# An antibody Fv against a spore coat protein

The target was the spore coat protein of a Syntrophomonadaceae bacterium: MRKLSQNEVLALNSLLRMEVNGLAISKAVVRAVGDDKLKEMTEAGISTTESRIQGMQQFLAENQIVSGGIQ

The starting Fv, numbered sequentially along each chain, was: VH: EVQLVESGGGLVKPGGSLRLSCAASGFTISYYNMHWVRQTPEKRLEWVATILAPEGNTYFPDSVKGRFTISRDNAKNSLYLQMNSLRAEDTAVYYCARYPSAYDPDYGFALGVWGQGTTVTVSS VL: DIVMTQTPLSLSVTPGQPASISCKSSQRLVLPDGKNQLNWYLQKPGQSPQLLIYYASNRVSGVPDRFSGSGSGTDFTLKISRVEAEDVGVYYCMQSLTISPTFGGGTKVEIK

In silico complex, binder last:
Amino acid sequence: MRKLSQNEVLALNSLLRMEVNGLAISKAVVRAVGDDKLKEMTEAGISTTESRIQGMQQFLAENQIVSGGIQ
Amino acid sequence: EVQLVESGGGLVKPGGSLRLSCAASGFTISYYNMHWVRQTPEKRLEWVATILAPEGNTYFPDSVKGRFTISRDNAKNSLYLQMNSLRAEDTAVYYCARYPSAYDPDYGFALGVWGQGTTVTVSS
Amino acid sequence: DIVMTQTPLSLSVTPGQPASISCKSSQRLVLPDGKNQLNWYLQKPGQSPQLLIYYASNRVSGVPDRFSGSGSGTDFTLKISRVEAEDVGVYYCMQSLTISPTFGGGTKVEIK
Repeated sequence: MRKLSQNEVLALNSLLRMEVNGLAISKAVVRAVGDDKLKEMTEAGISTTESRIQGMQQFLAENQIVSGGIQ
Repeated sequence: EVQLVESGGGLVKPGGSLRLSCAASGFTISYYNMHWVRQTPEKRLEWVATILAPEGNTYFPDSVKGRFTISRDNAKNSLYLQMNSLRAEDTAVYYCARYPSAYDPDYGFALGVWGQGTTVTVSS
Repeated sequence: DIVMTQTPLSLSVTPGQPASISCKSSQRLVLPDGKNQLNWYLQKPGQSPQLLIYYASNRVSGVPDRFSGSGSGTDFTLKISRVEAEDVGVYYCMQSLTISPTFGGGTKVEIK
């Protein structure tokens, strides 16, 4: 894997933060949904977001890049 | 209500093949990330395959990469693990697993739903 | 891969006494929301694994409060304040930070 620039690392960490926040919102929303079709769409969206978060974390771990930094 | 039932285990010689099935009920399998996890006779738990929703990207550890494939059949609401070139160290109980329901407290990425397992024995 | 090191390999516990199990990861398991992607499972004899603790410290509904998880970063602990006969089995930690989840080697808990 090529070395990422400082701007690329910052962008990736920002995207990860957005995805984590979006996941929390989606999980809260799905608990309030009554319509079966909308529920299924939201659950599929949750799975997609989970995949992206874990994929980004896998990438960071493989390249030894510190994620987030707020902790 | 949410259930996973594995089948297809058995005795097979080294170099042989088996296909495991996992029938899902109570949820639509194509909307969830699904995993296969195996438990060795020494009671170690090892992840062996993932298929992601909805695009279907797959991931494997190096120990099985190139020998195992994972797939799903949306019409049958079922997950499959195709195991080729089996080795003695593949002897294990194989579980399929899914993340917890989104309607419960947020469980993160935990594996909250497991089947009862199917046994694969690879022996001469 | 993220290596999960679990100790001890086994515990023999007098009923009613506490038990403590350690799990250490080769890298930090926290996401930007502050939540540690560390999970604890119990596999009772003859059963499949069942989830006890998620986010390092949160009990799954129905899990008795004698089970508590703690820790952050790379060091995590599962404690049983008073071990009961139904707590017998093998306990596993699992990281779910990455697409490649990995498990600790397991801790067998027995009543002596």

All structures and binding outcomes here were predicted by a computer model, not measured.

## Hydrophobic packing in CDR-H3, L1 and L3

The first design, with tyrosine in place of VH Phe109 and glycine in place of VL Leu31, was expected to be a weaker binder than the start, which remained the incumbent, or best so far. Phe109, in CDR-H3, had packed against target Glu50, Ile53 and Gln54, and Leu31, in CDR-L1, against target Val20, Ile53 and Gln57. No reliable complex emerged; either swap could have disturbed this shared patch.

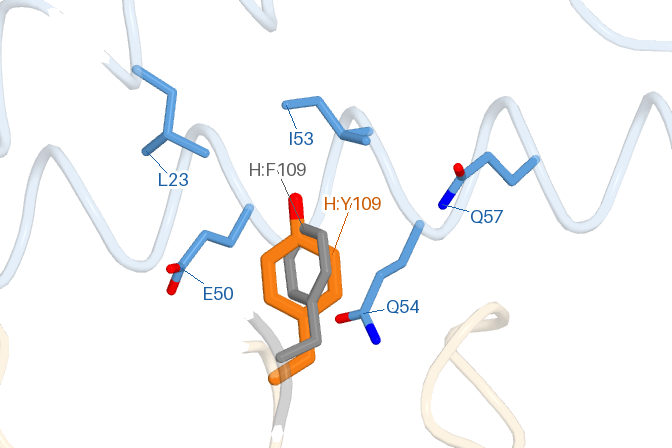
Tyrosine (orange) in place of VH Phe109 (gray), with target Leu23, Glu50, Ile53, Gln54 and Gln57 in blue. Throughout, dashed lines are the polar contacts of just the one model drawn; a bond that most other predictions lack is treated as absent in the text.

Phenylalanine in place of VL Leu97, in CDR-L3, was predicted to be harmful. Leucine had rested against target Gln57. A rigid ring may have fitted poorly, although the variant's position was uncertain.

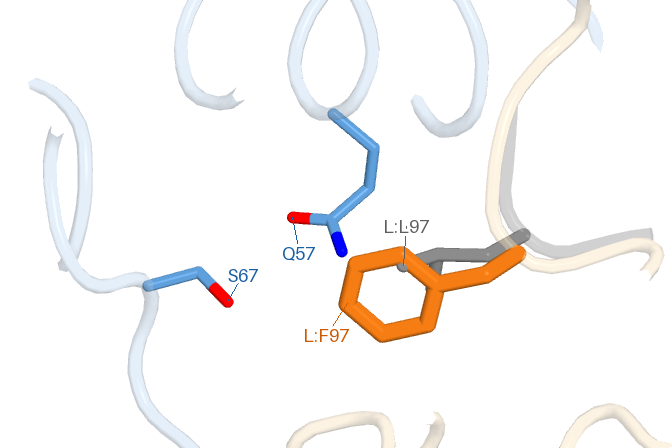
Phenylalanine in place of VL Leu97, with target Gln57 and Ser67.

With tyrosine in place of VH Asn33 (CDR-H1) and phenylalanine in place of VL Leu31, the Fv was less likely to bind, by the model. The asparagine had hydrogen-bonded to target Ser51. Either larger side chain might have crowded the interface, but there was no dependable structure to check.

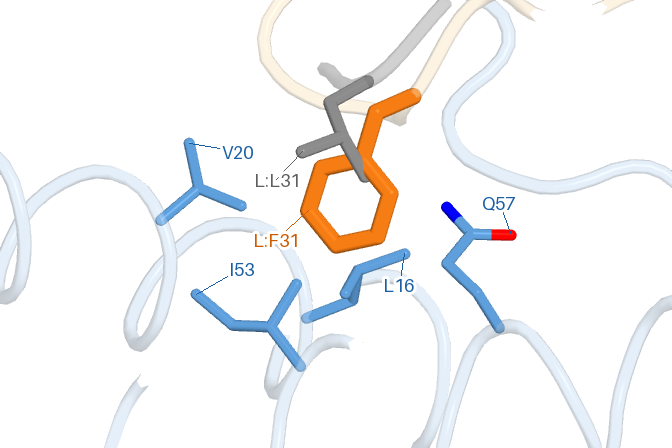
Phenylalanine in place of VL Leu31, overlaid on the earlier pose, with target Leu16, Val20, Ile53 and Gln57.

Tryptophan in place of VH Ala102 plus glutamine in place of VH Phe109 was expected to give a weaker binder. The alanine had only grazed target Lys27, Val30, Arg31 and Ile46. The Fv could not be placed reliably, and added bulk could not be separated from lost aromatic packing.

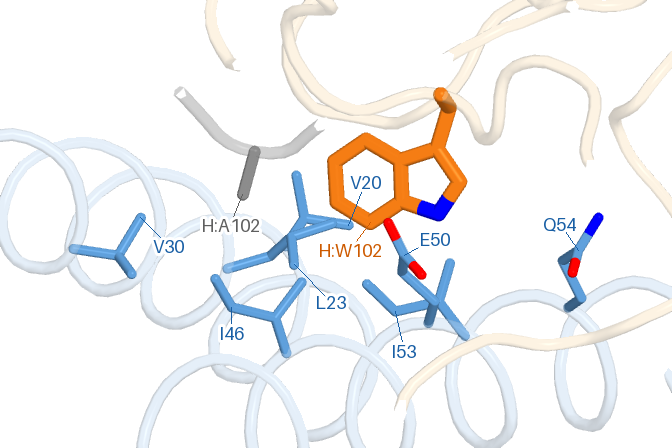
Tryptophan in place of VH Ala102, overlaid on the earlier pose, with target residues including Leu23, Val30 and Ile46.

Serine in place of VL Leu97 was predicted to be harmful and left the binding geometry unresolved. Since both a larger ring and a small polar group fared worse, a medium aliphatic side chain seemed to suit target Gln57.

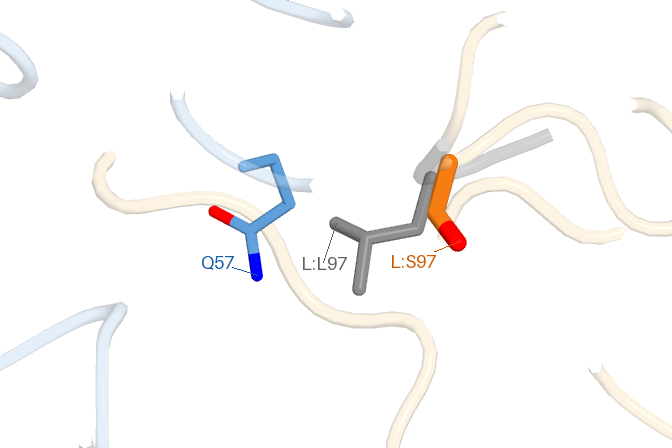
Serine in place of VL Leu97, with target Gln57.

## Along the CDR-H3 loop

Serine in place of VH Tyr99 made binding less likely, by the model. Tyrosine had lain against target Glu50 and hydrogen-bonded to target Gln54. Serine was probably too short to reach either, though no trustworthy pose confirmed this.

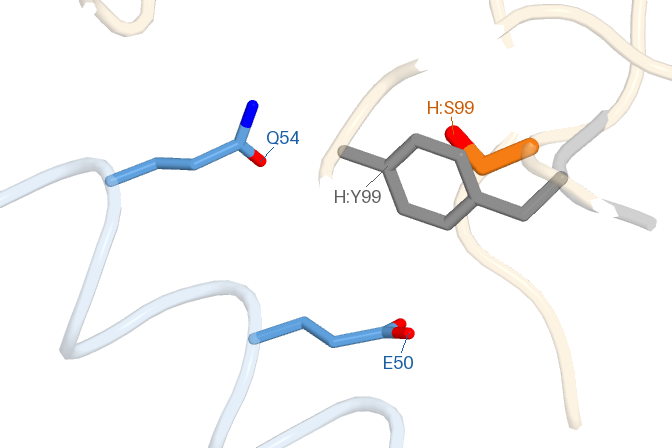
Serine in place of VH Tyr99, overlaid on the earlier pose, with target Glu50 and Gln54.

Arginine in place of VH Tyr99 was expected to give a stronger binder, and this design became the incumbent. Arginine gave up the bond to target Gln54 but formed salt bridges with target Glu43 and Glu50, packed against Ile46, and hydrogen-bonded to Ser47 and the Glu43 backbone. A long, positive side chain apparently suited the space between two acids on the helix. Elsewhere, VH Ala102 gained a backbone bond to target Glu43, while VL Thr98 lost one to target Gln54.

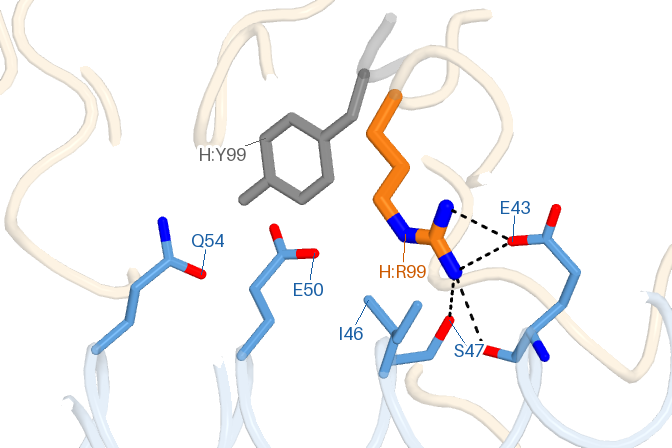
Arginine in place of VH Tyr99, with target Glu43, Ile46, Ser47, Glu50 and Gln54.

Aspartate in place of VH Pro105 was predicted to be helpful and was carried forward. Both residues merely brushed target Arg31, so direct contact did not explain the gain. New backbone hydrogen bonds, from VH Tyr103 to target Glu43 and VL Ile99 to target Gln54, suggested that the interface settled differently without proline's rigid ring.

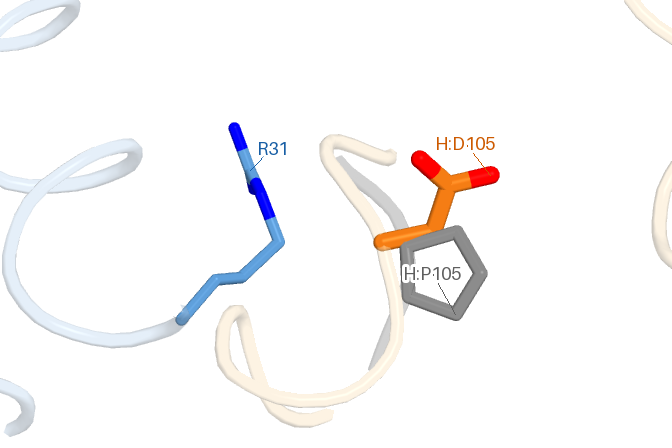
Aspartate in place of VH Pro105, with target Arg31.

## Near target Lys27 and Gln58

Phenylalanine in place of VL Tyr55 (CDR-L2) with valine in place of VL Thr98 (CDR-L3) was predicted to be harmless, but no better, so the incumbent stayed. The first swap lost only a faint contact with target Lys27. Valine kept the packing against target Gln57 and Gln58, and exchanged threonine's hydrogen bond to Gln58 for a backbone bond to target Gln54, perhaps an even trade.

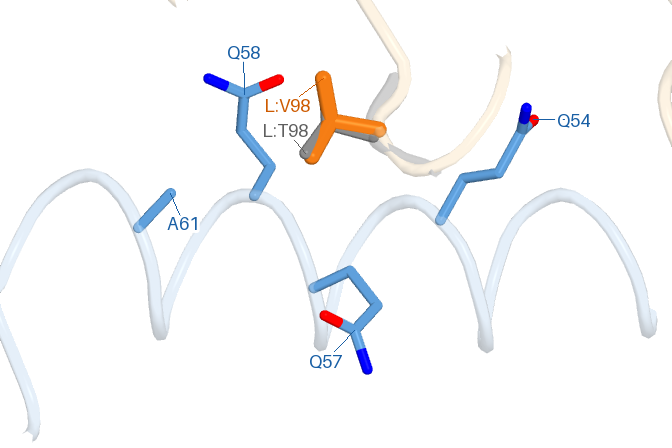
Valine in place of VL Thr98, with target Gln54, Gln57, Gln58 and Ala61.

A design with phenylalanine in place of VH Tyr32 and leucine in place of VH Gly108 was expected to be a weaker binder. The ring still met target Glu43, and leucine added packing against target Leu23, Lys27 and Ile46. However, VH Arg99 lost its contact with Ile46, and VH Tyr103 its backbone bond to Glu43. The new packing may have displaced more useful interactions.

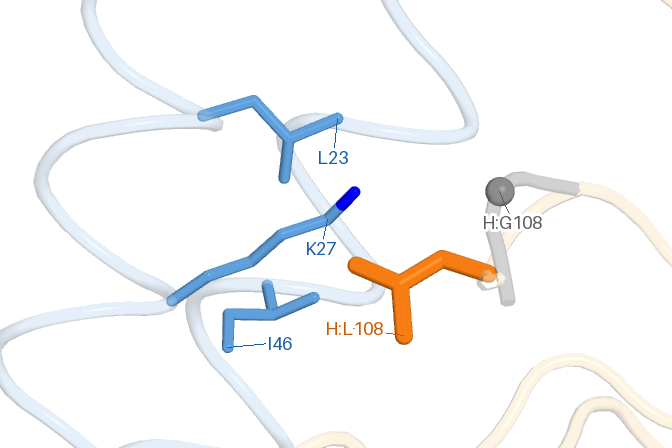
Leucine in place of VH Gly108, with target Leu23, Lys27 and Ile46.

## The acidic patch around target Glu43

Histidine in place of VH Tyr32 and lysine in place of VH Ala102 made the Fv far less likely to bind, by the model. Histidine still lay against target Glu43, but lysine found no lasting partner, whereas alanine's backbone had bonded to target Arg31 and Glu43. VH Arg99 also lost its Glu43 salt bridge and sat near the like-charged target Lys27, a plausible source of the penalty.

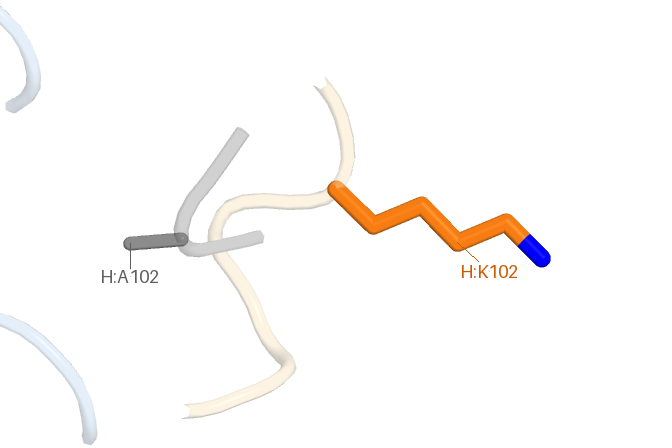
Lysine in place of VH Ala102, with the old binder overlaid on the new pose and no target residue near enough to draw.

Arginine in place of VH Ser101 was predicted to be neutral and was not kept. A hydrogen bond to target Glu43 gave way to packing against it. No salt bridge formed, despite the opposite charges.

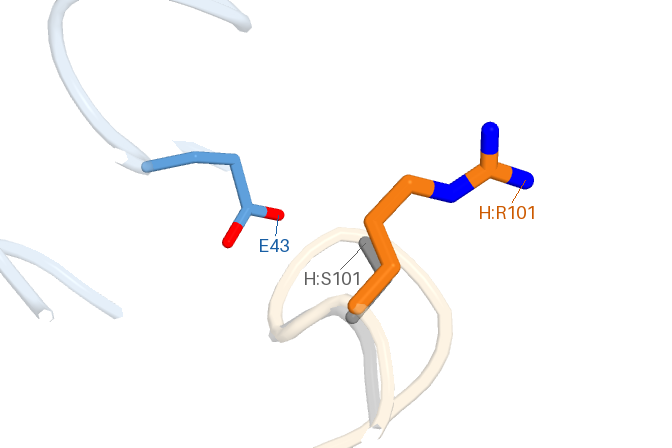
Arginine in place of VH Ser101, with target Glu43.

Together, glutamine in place of VH Arg99 and leucine in place of VH Ala102 were predicted to be harmful. Glutamine hydrogen-bonded to target Glu50 and Gln54 but, being uncharged, could not replace the salt bridges. Leucine reached target Lys27, while alanine's backbone bonds disappeared. Either loss could have mattered.

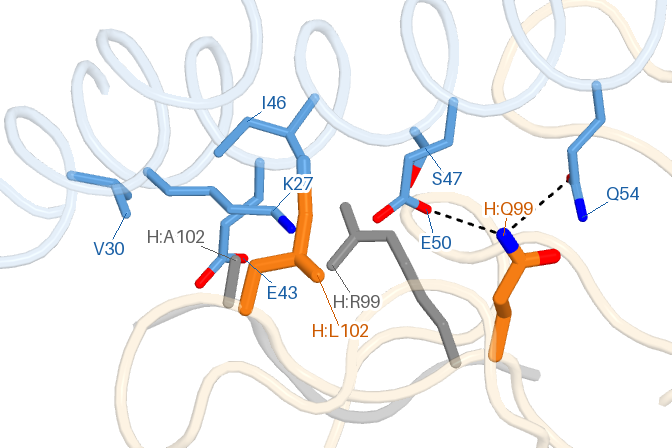
Glutamine in place of VH Arg99 and leucine in place of VH Ala102, with target residues including Lys27, Glu43, Glu50 and Gln54.

With valine in place of VH Tyr31 and serine in place of VH Arg99, the design was expected to be a much weaker binder. Valine preserved tyrosine's contacts with target Glu40, Ala44 and Ser47, but serine held on to nothing, and the Fv shifted. Losing arginine seemed the likelier cause, though this pair did not isolate it.

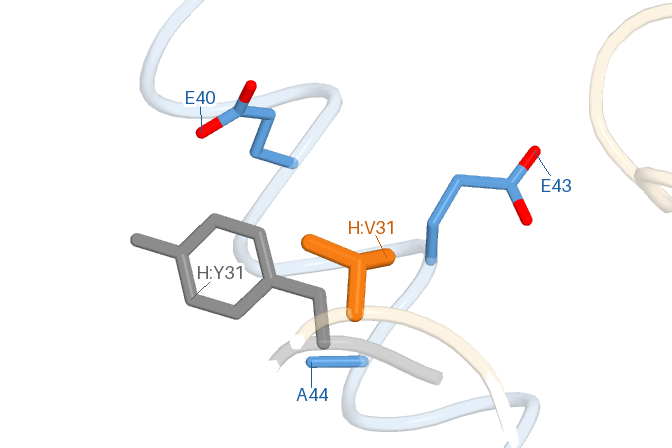
Valine in place of VH Tyr31, with target Glu40, Glu43 and Ala44.

Arginine in place of VH Tyr31 left binding about as likely, by the model, and the incumbent stood. Arginine retained the packing against target Glu40 but not the contacts with target Ala44 and Ser47. New bonds to Ser47 from VH Asn33 and VH Ala53 may have compensated.

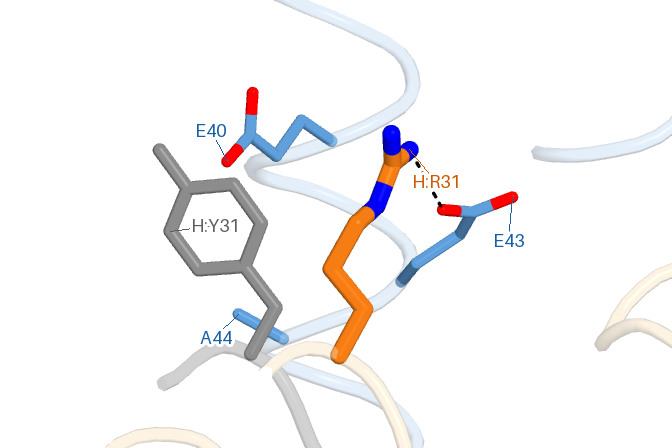
Arginine in place of VH Tyr31, with target Glu40, Glu43 and Ala44.

## The target's serines and glutamines

Glutamate in place of both VH Asn33 and VH Asp105 was predicted to be very harmful. The asparagine had hydrogen-bonded to target Ser51 and the backbone of target Ser47. A new negative charge beside this acidic helix may have been repelled, but with two swaps and no credible pose, the cause remained open.

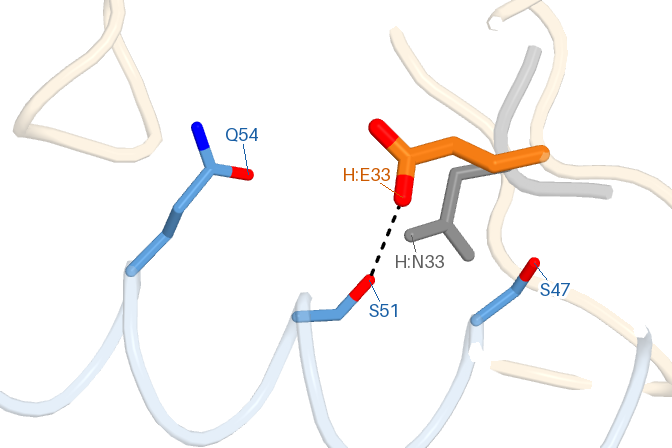
Glutamate in place of VH Asn33, with target Ser47, Ser51 and Gln54.

Valine in place of VL Pro32 and tyrosine in place of VL Thr98 made the Fv more likely to bind, by the model, and both were kept. In CDR-L1, valine retained proline's packing against target Leu16 and Arg17 and added Val20. Tyrosine lost threonine's hydrogen bond to target Gln58, but extended the packing from Gln57 and Gln58 to Ala61 and bonded through its backbone to target Gln54. Broader VL packing, from either swap or both, probably outweighed the hydrogen bonds lost by VH Asn33, Ser101 and Ala102.

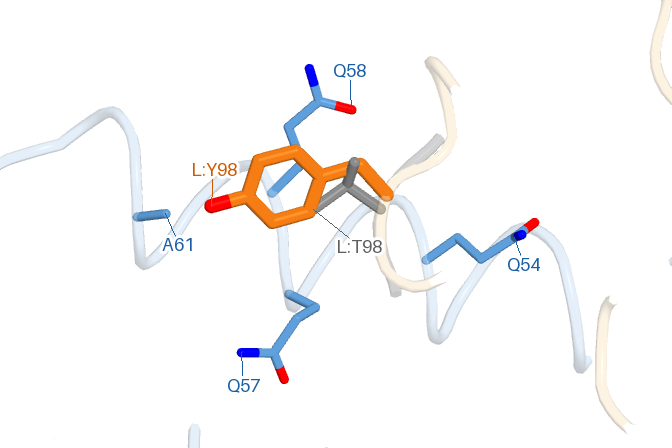
Tyrosine in place of VL Thr98, with target Gln54, Gln57, Gln58 and Ala61.

## The whole interface

That design was the best overall, and was expected to be a far stronger binder than the start. It carried VH Arg99, VH Asp105, VL Val32 and VL Tyr98: VH: EVQLVESGGGLVKPGGSLRLSCAASGFTISYYNMHWVRQTPEKRLEWVATILAPEGNTYFPDSVKGRFTISRDNAKNSLYLQMNSLRAEDTAVYYCARRPSAYDDDYGFALGVWGQGTTVTVSS VL: DIVMTQTPLSLSVTPGQPASISCKSSQRLVLVDGKNQLNWYLQKPGQSPQLLIYYASNRVSGVPDRFSGSGSGTDFTLKISRVEAEDVGVYYCMQSLYISPTFGGGTKVEIK

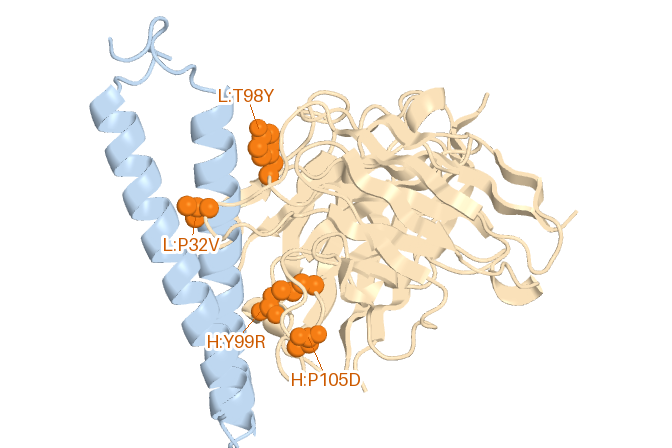
The final complex, with the target pale blue, the binder pale orange and side chains that differ from the start as orange spheres.

The predictions most clearly favored a long, positive side chain at VH 99, bridging target Glu43 and Glu50. They also preferred aspartate to proline at VH 105, and the pairing of VL Val32 with VL Tyr98. Around these, the best design retained aromatic packing from VH Tyr103 and Phe109, aliphatic packing from VL Leu31 and Leu97, and a salt bridge from VH Asp106 to target Lys27. VH 31 and 101 tolerated arginine without benefit.

The predictions disfavored serine at VH 99 and either serine or phenylalanine at VL 97. Paired swaps also argued, less firmly, against replacing VH Phe109 or VL Leu31, enlarging VH Ala102 or Gly108, and putting a bulky or acidic side chain in place of VH Asn33.